Substitutions in a minibinder directed at ribosomal silencing factor RsfS

Target, RsfS from Clostridia: MLKQIVKVLDDKKSIDICVLKIDRISTIADYFVICSGTSVTHTKAIADELEEKMRESGLELLHKEGYDFGKWILMDYGSVIVHIFTKEERNFYDLERIWADAEKIGVDNLLQVNYNNT

Starting binder, 93 residues: SEIRERLREVYVRFVNALQRLVSGDNPEKKEVKKEALEGFIELLKTGEDFEEIAESITELIEERFPVSDEEAKEEFKQILIELVEALEEERRR

Co-folded model of the target and the binder:
Amino acid sequence: MLKQIVKVLDDKKSIDICVLKIDRISTIADYFVICSGTSVTHTKAIADELEEKMRESGLELLHKEGYDFGKWILMDYGSVIVHIFTKEERNFYDLERIWADAEKIGVDNLLQVNYNNT
Amino acid sequence: SEIRERLREVYVRFVNALQRLVSGDNPEKKEVKKEALEGFIELLKTGEDFEEIAESITELIEERFPVSDEEAKEEFKQILIELVEALEEERRR
Repeated sequence: MLKQIVKVLDDKKSIDICVLKIDRISTIADYFVICSGTSVTHTKAIADELEEKMRESGLELLHKEGYDFGKWILMDYGSVIVHIFTKEERNFYDLERIWADAEKIGVDNLLQVNYNNT
Repeated sequence: SEIRERLREVYVRFVNALQRLVSGDNPEKKEVKKEALEGFIELLKTGEDFEEIAESITELIEERFPVSDEEAKEEFKQILIELVEALEEERRR
């Protein structure tokens, strides 16, 4: 599930994909996935593509919030919660700082396309 | 688990309610929304004193948003009550 989500976000040109492993510090999920779009049009397009690709794989979207507004879209896949922000909204809330005690998972390792340990 | 699902649903409701609070470009109201999110996430980290933190968030929202937002404020209060109840149930397990 996690690798699939990250691949779709990367294919849709999401910016600064960040994966936080939160399972040891909160009960709500195993991972947060945070990324940015360049506009509300782009954030909605990322959300649409993710929902389509995950449905094709038989993976159900449980909740979707903030789509109409488009500056902060939450997509709940149960063990993974995806946050799609515009850059301005992401920088304002700074969710990564709030979860700074979480382990970050290397996105390049999840994609296995450009394994580059630099 | 039932507790994981309950907490996740409460988080989803919180994010929705936060987005519906009308702040426009008012920096004080925007900062309140950021502070509320920070406090809510602190509660999700299974910390201590979550009743006191939840009251603090409720007071912050009531103080900084106008009376015309009473339905949104009441929704926040209900969400925080449900969060505290779910966290208490988790602690007992």

All structures and all effects of sequence changes described here were predicted computationally, not measured.

The site comprised a strand face of the target (F32, H63, E65, W72, L74, D76, I81, H83), its loop from I25 to D30, and its helical patch around F92, Y93, I98 and W99. Binder helix 1 lay across the strands and reached the loop, helix 2 ran from the helical patch to the same loop, and helix 4 touched target T27. Each step was compared with the reference, the best design up to that point. All substitutions were in the binder.

In step 1, following N16->D/Q19->P/K33->P, the complex showed impaired predicted binding. Binder N16 had hydrogen-bonded to target E65, whereas aspartate placed a like charge beside it. P19 rested on target F69 but lacked the glutamine's hydrogen bond to the target W72 backbone. Position 33 only grazed target Y93 in either form. Charge repulsion and the strain of prolines within helices may both have contributed.

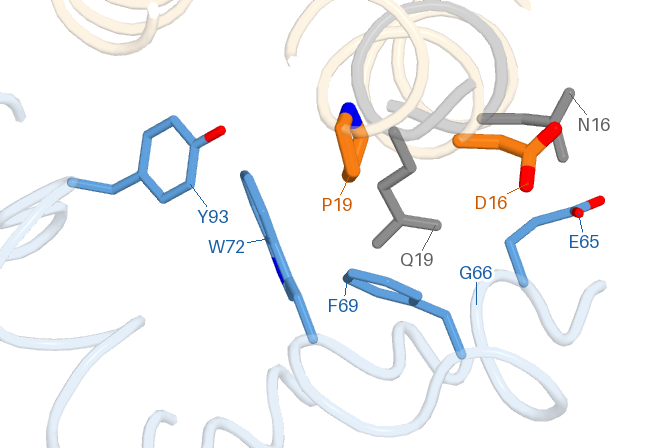
Q19->P and N16->D near target E65, F69 and W72, with old side chains in gray, new ones in orange and target residues in blue. Dashes in these pictures mark polar contacts in a single prediction; the text goes by what most predictions agree on, which may be fewer bonds.

In step 2, R4->Y/E9->R/L18->Y was a large loss for predicted binding. Binder R4 had lain along target T27, I28 and A29, hydrogen-bonding to the T27 backbone and pairing with D30; tyrosine kept only the packing against T27. R9 still met target H63, while Y18 retained target Y93 but lost W72. A weaker hold on the loop was a plausible cause, though the bulkier residue at position 18 may have added to it.

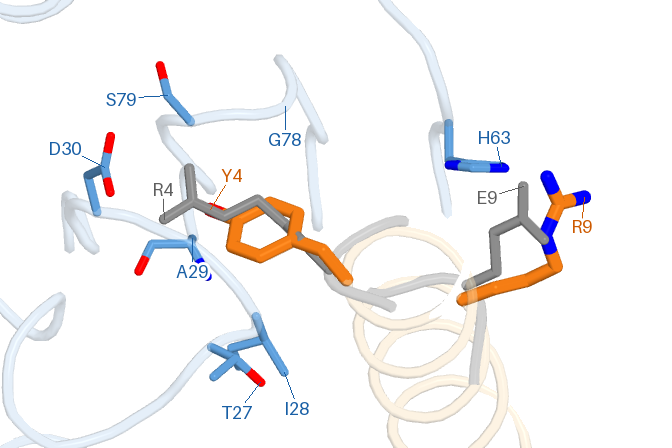
R4->Y and E9->R with target T27, I28, A29, D30 and H63.

In step 3, V12->T/K33->R/L44->R was predicted to bind far worse than the reference. Binder V12 had sat against target H63 and E65, L44 had covered target I28, and K33 had been peripheral. The variant could not be placed reliably on the target, so its contacts were unknown. Making two nonpolar contact residues polar was a possible explanation.

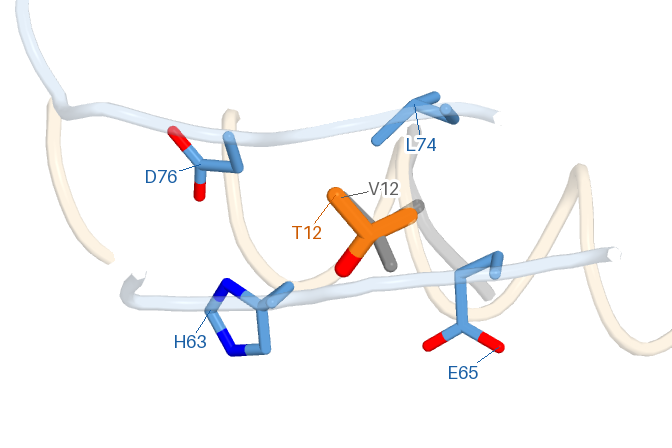
V12->T with target H63, E65, L74 and D76.

In step 4, R4->F/Y11->E made predicted binding much weaker. Binder Y11 had occupied a largely hydrophobic patch formed by target I28, F32, L74, I81 and H83, and had hydrogen-bonded to H83. No dependable binding geometry emerged for the variant. A carboxylate would be costly to bury in that patch, and phenylalanine could not reproduce the salt bridge from R4 to target D30.

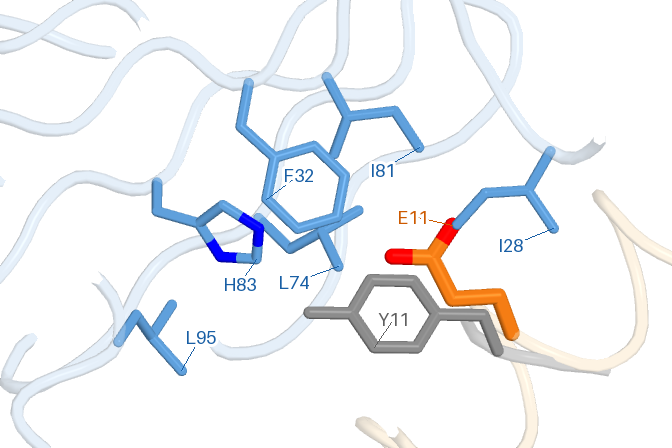
Y11->E with target I28, F32, L74, I81 and H83.

In step 5, the computed outcome of L7->K/L37->F/L44->S was a less stable complex. Binder L7 had rested on target T27 and I28, L37 on target W72 and Y93, and L44 on target I28. K7 only brushed the loop, and neither F37 nor S44 held a consistent contact. The binder shifted, bringing its K73 against target E89 and F92 while its N16 lost the hydrogen bond to target E65. The new contacts apparently did not make up for the leucine packing.

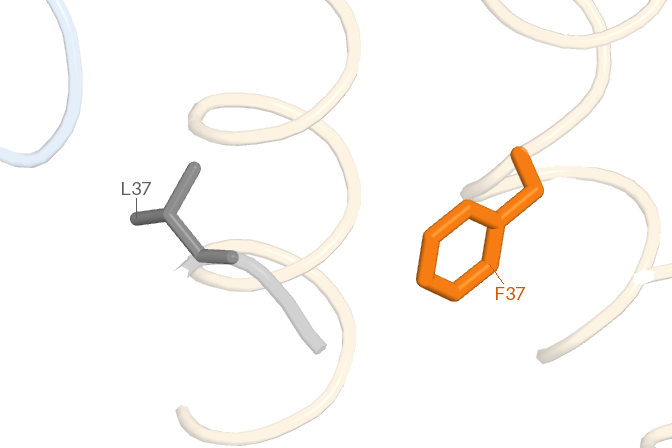
L37->F, with the old binder superimposed on the new pose.

In step 6, following R8->N/L44->Q, predicted binding was essentially unchanged, and the reference was kept. Binder R8 had formed a salt bridge with target D76; asparagine instead hydrogen-bonded to D76 and to the backbone of target I28 and G78. Q44 still lay against target I28, although the backbone hydrogen bond to target S26 disappeared. Neutral hydrogen bonds thus seemed able to stand in for the salt bridge.

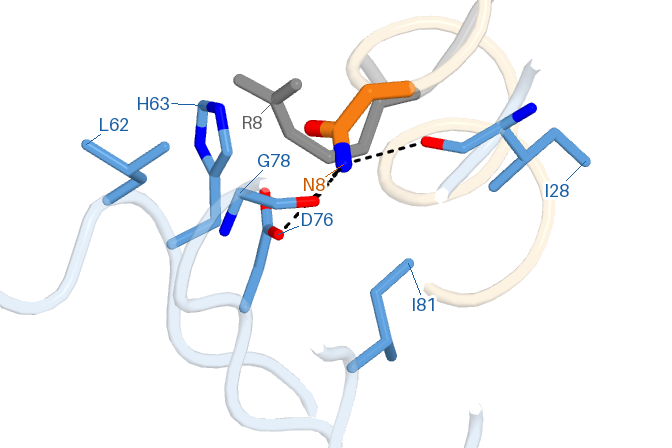
R8->N with target I28, D76, G78 and I81.

In step 7, I3->T/R4->Y/E90->F was a loss for modelled binding. Tyrosine at position 4 again touched target T27 without the arginine's backbone hydrogen bond or its salt bridge to target D30. F90 stayed against T27 but could not hydrogen-bond to it as glutamate had, and T3 gave up a marginal contact there. The result suggested that this polar part of the loop needed polar partners.

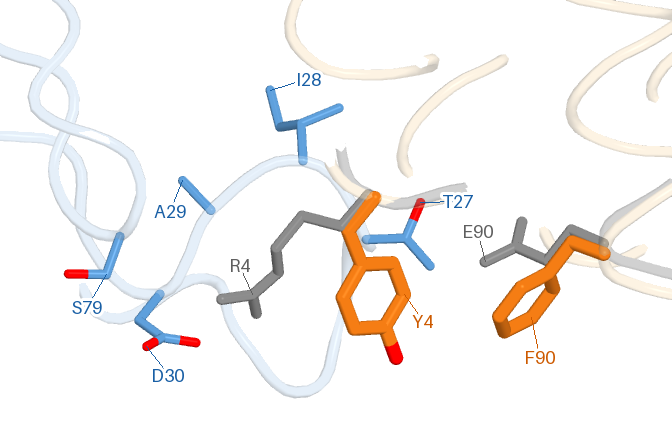
R4->Y and E90->F with target T27, I28, A29 and D30.

In step 8, L44->N/K45->W was expected to bind worse than the reference. Binder K45 had hydrogen-bonded to the target I98 backbone, leaned on W99 and paired with D101. Tryptophan contacted target I25 and W99 but made neither polar interaction. N44 remained on target I28 without the backbone bond to S26, and binder R4 and L7 both lost contact with I28. Either substitution could have been responsible.

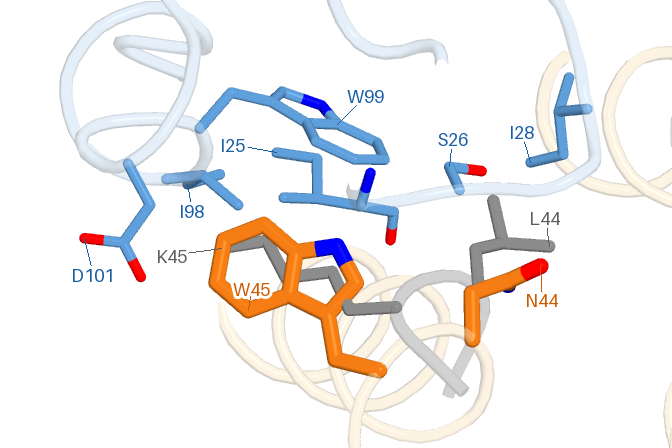
K45->W and L44->N with target I25, S26, I28, I98, W99 and D101.

In step 9, R8->K/V15->A/E31->V made predicted binding weaker. K8 preserved the salt bridge to target D76 and added a hydrogen bond to the target G78 backbone, while position 31 stayed at the fringe of target F92. Binder V15 had spanned target W72 and L74, but the smaller alanine reached only W72. Binder Y11 also lost target I81, consistent with looser hydrophobic packing over the strands.

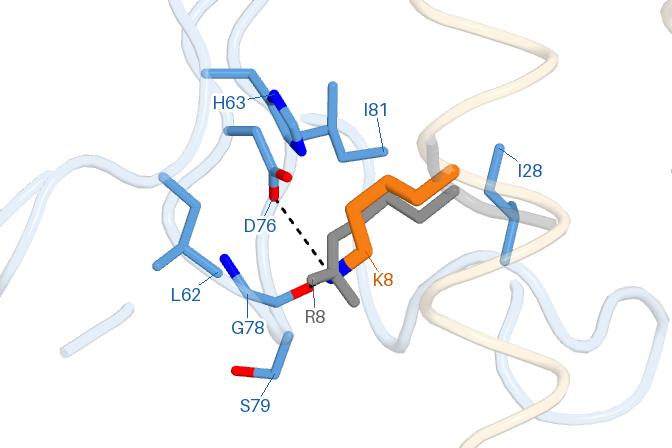
R8->K with target I28, D76, G78 and I81.

In step 10, R8->K/E9->S left the computed stability of the complex about the same and was not carried forward. Lysine again engaged target D76 and G78, and serine gave up the contact of E9 with target H63 at no evident cost. This tolerance of K8 pointed to V15->A as the likelier liability in step 9, although that substitution was not tested alone.

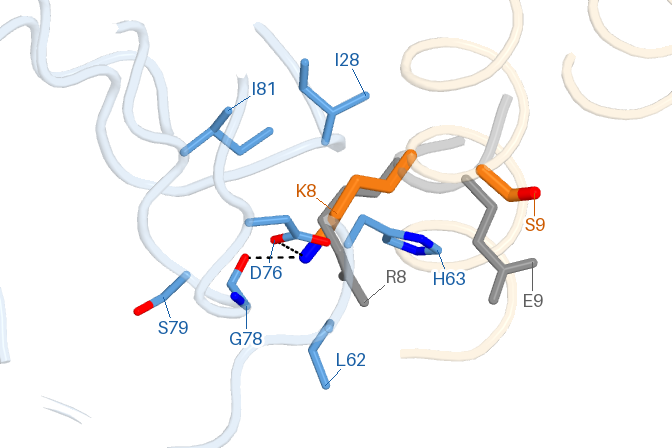
R8->K and E9->S with target H63, D76, G78 and I81.

In step 11, following R8->Q/L44->E, the complex showed poorer predicted binding. Q8 hydrogen-bonded to the backbone of target I28 and G78, as N8 had, but made no polar bond to target D76. E44 formed hydrogen bonds with target S26 and T27, yet brought a charge against the nonpolar I28, which binder R4 and L7 no longer touched. Leaving D76 without this partner, or partly burying the glutamate, may have outweighed the new bonds.

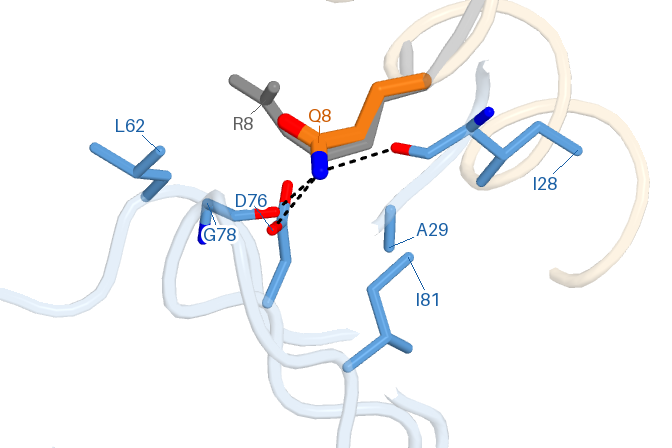
R8->Q with target I28, D76, G78 and I81.

In step 12, E9->F/L44->R was a predicted loss for binding. F9 met target H63 much as glutamate had. R44 stayed on target I28 but lost the backbone hydrogen bond to S26, and I28 exchanged its contacts with binder R4 and L7 for contact with R8. Because the S26 bond had also been absent in the neutral step 6, charge or bulk beside I28 seemed a better explanation, though an effect of F9 was not excluded.

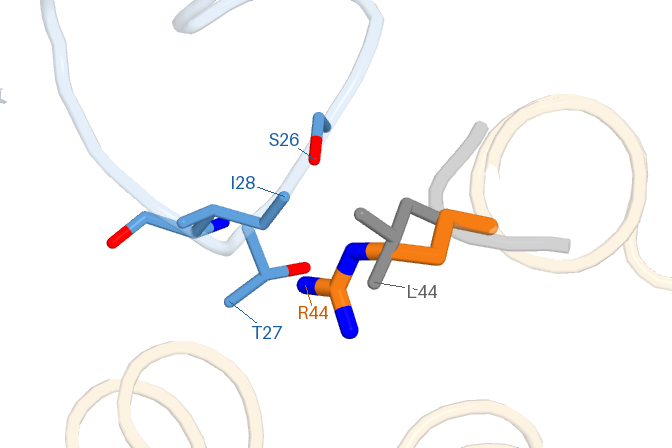
L44->R with target S26, T27 and I28.

In step 13, Y11->R/E31->P/L44->Y was predicted to bind far worse than the reference. The placement of the variant was too uncertain for contacts to be assigned. Arginine replaced the ring that had fitted among target I28, F32, L74, I81 and H83, and a positive charge probably suited that patch no better than a negative one. A proline in helix 2 and a larger residue facing target I28 may have compounded the effect.

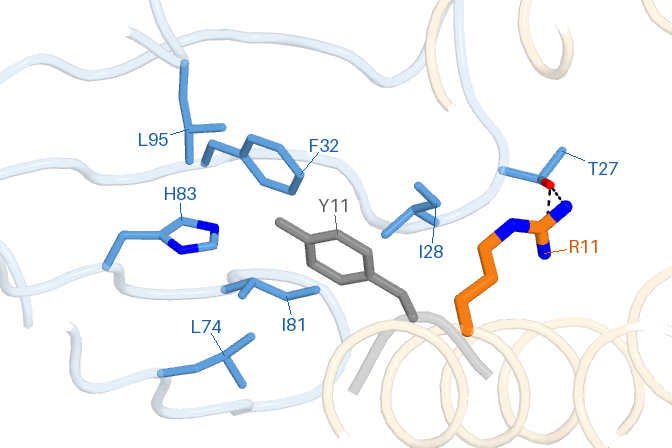
Y11->R with target I28, F32, L74, I81 and H83.

In step 14, K45->Q/R93->Q made predicted binding stronger, and this variant became the reference. Q45 kept both the hydrogen bond to the target I98 backbone and the packing against W99, giving up only the salt bridge to target D101. That bridge therefore appeared dispensable, and the backbone bond, which tryptophan had lacked, may have mattered more. Binder position 93 had no persistent target contact before or after. The contacts did not explain the gain, and neither substitution was isolated.

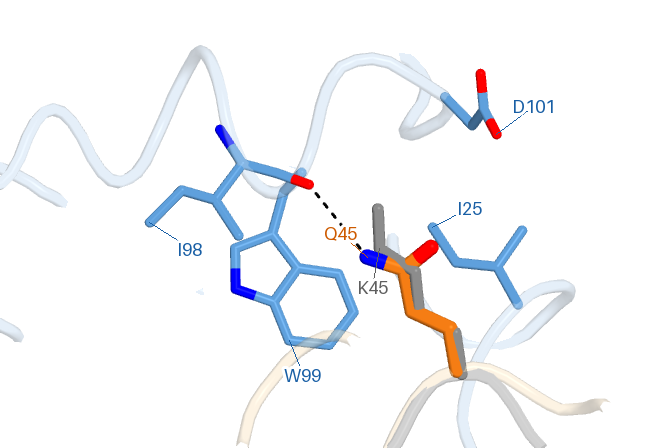
K45->Q with target I25, I98, W99 and D101.

In step 15, the computed outcome of adding E2->D/S23->A/A72->Q was a more stable complex, and these substitutions joined Q45 and Q93 in a new reference. The positions lay in binder helix 1, a loop and helix 4, respectively, and none engaged the target consistently in either form. Binder R8 gained contact with target I28, while R4 stopped packing against target T27 but kept its hydrogen bond there. The benefit was presumably indirect, as these small shifts did not account for it.

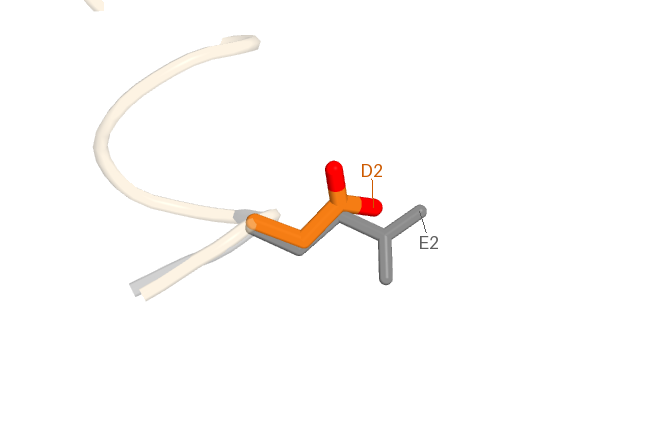
E2->D, with no target residue near enough to be shown.

In step 16, following K30->A/E90->K, the complex showed no appreciable change in predicted binding, and the reference stood. Binder A30 still touched target F92, and K90 hydrogen-bonded to target T27 as glutamate had. A threonine hydroxyl can both donate and accept hydrogen bonds, which may explain why the charge reversal was tolerated.

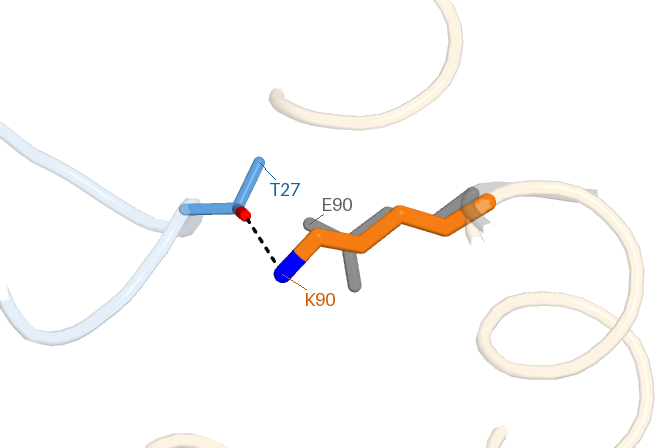
E90->K with target T27.

In step 17, R4->H/K34->R/L37->A was a large loss for predicted binding. H4 kept the hydrogen bond to the target T27 backbone but lost A29 and the salt bridge to D30. R34 stayed against target F92 without the lysine's bond to its backbone, and came close to the like-charged target R97. A37 retained target Y93 but no longer reached W72. Each substitution removed an interaction, so the cost may have been shared.

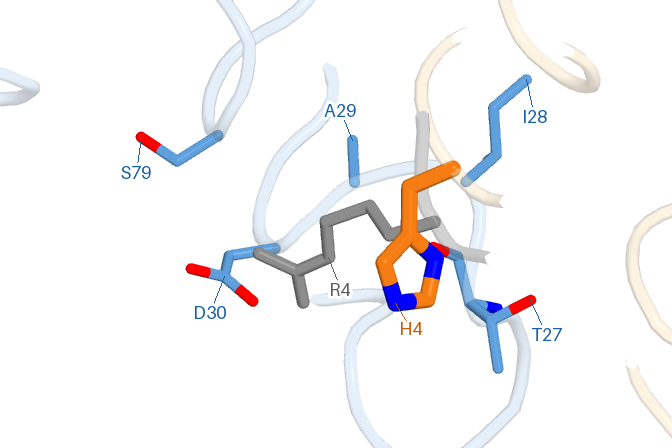
R4->H with target T27, I28, A29 and D30.

In step 18, R8->D/Y11->Q/K34->E was expected to bind far worse than the reference. No reliable arrangement of the complex was obtained. In the reference geometry, D8 would have faced the like charge of target D76, and Q11 would have left the hydrophobic patch without its aromatic ring. The E34 side chain could not have donated the lysine's hydrogen bond to the target F92 backbone.

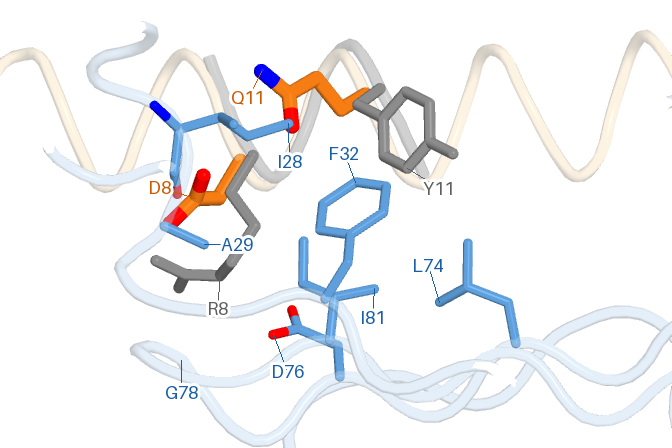
R8->D and Y11->Q, with the variant superimposed on the earlier design's pose, near target I28, F32, L74, D76 and I81.

The best design overall was that of step 15, which carried E2->D/S23->A/K45->Q/A72->Q/R93->Q. It was predicted to bind far better than the starting binder, and its interface was modelled with confidence.

Final binder: SDIRERLREVYVRFVNALQRLVAGDNPEKKEVKKEALEGFIELLQTGEDFEEIAESITELIEERFPVSDEEQKEEFKQILIELVEALEEERRQ

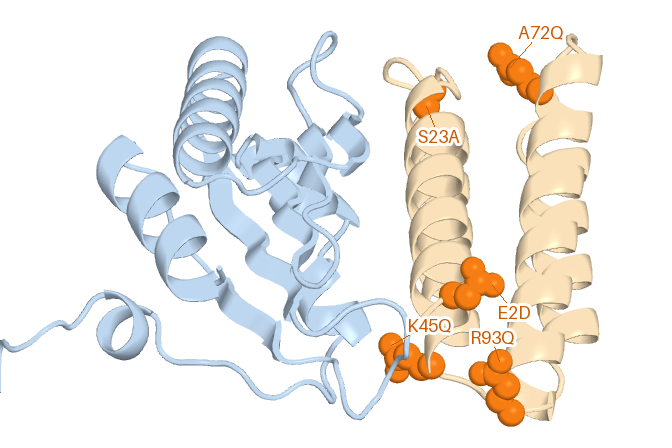
The whole final complex, with the target in pale blue, the binder in pale orange and side chains that differ from the start as orange spheres.

Overall, the predictions favored a hydrophobic center bordered by specific polar contacts, although every position was varied only in combination with others. At the center, binder Y11 covered target I28, F32, L74 and I81 and hydrogen-bonded to H83; every variant that replaced it fared far worse. Around it, the favored designs kept aliphatic side chains: V12 against target H63 and E65, V15 against target W72 and L74, and L18 and L37 against target W72. Binder I41, which was never varied, covered target I98 and W99. Position 44, over target I28, appeared suited to leucine and tolerant of glutamine.

At the border, the predictions favored arginine at binder position 4, reaching both the target T27 backbone and D30, and a residue at position 8 that bonded to target D76, whether arginine, lysine or asparagine. They also favored keeping binder N16 for target E65, and hydrogen-bonding side chains at binder positions 19, 34 and 45 for the backbone of target W72, F92 and I98, with neutral glutamine sufficient at 45. Binder positions 9, 30 and 90 accepted some change. The changes to avoid, on these predictions, were charged or amide residues at 11, rings at 4, charges at 44, acids facing target E65 or D76, resizing of the aliphatic contact residues, and prolines in the interface helices.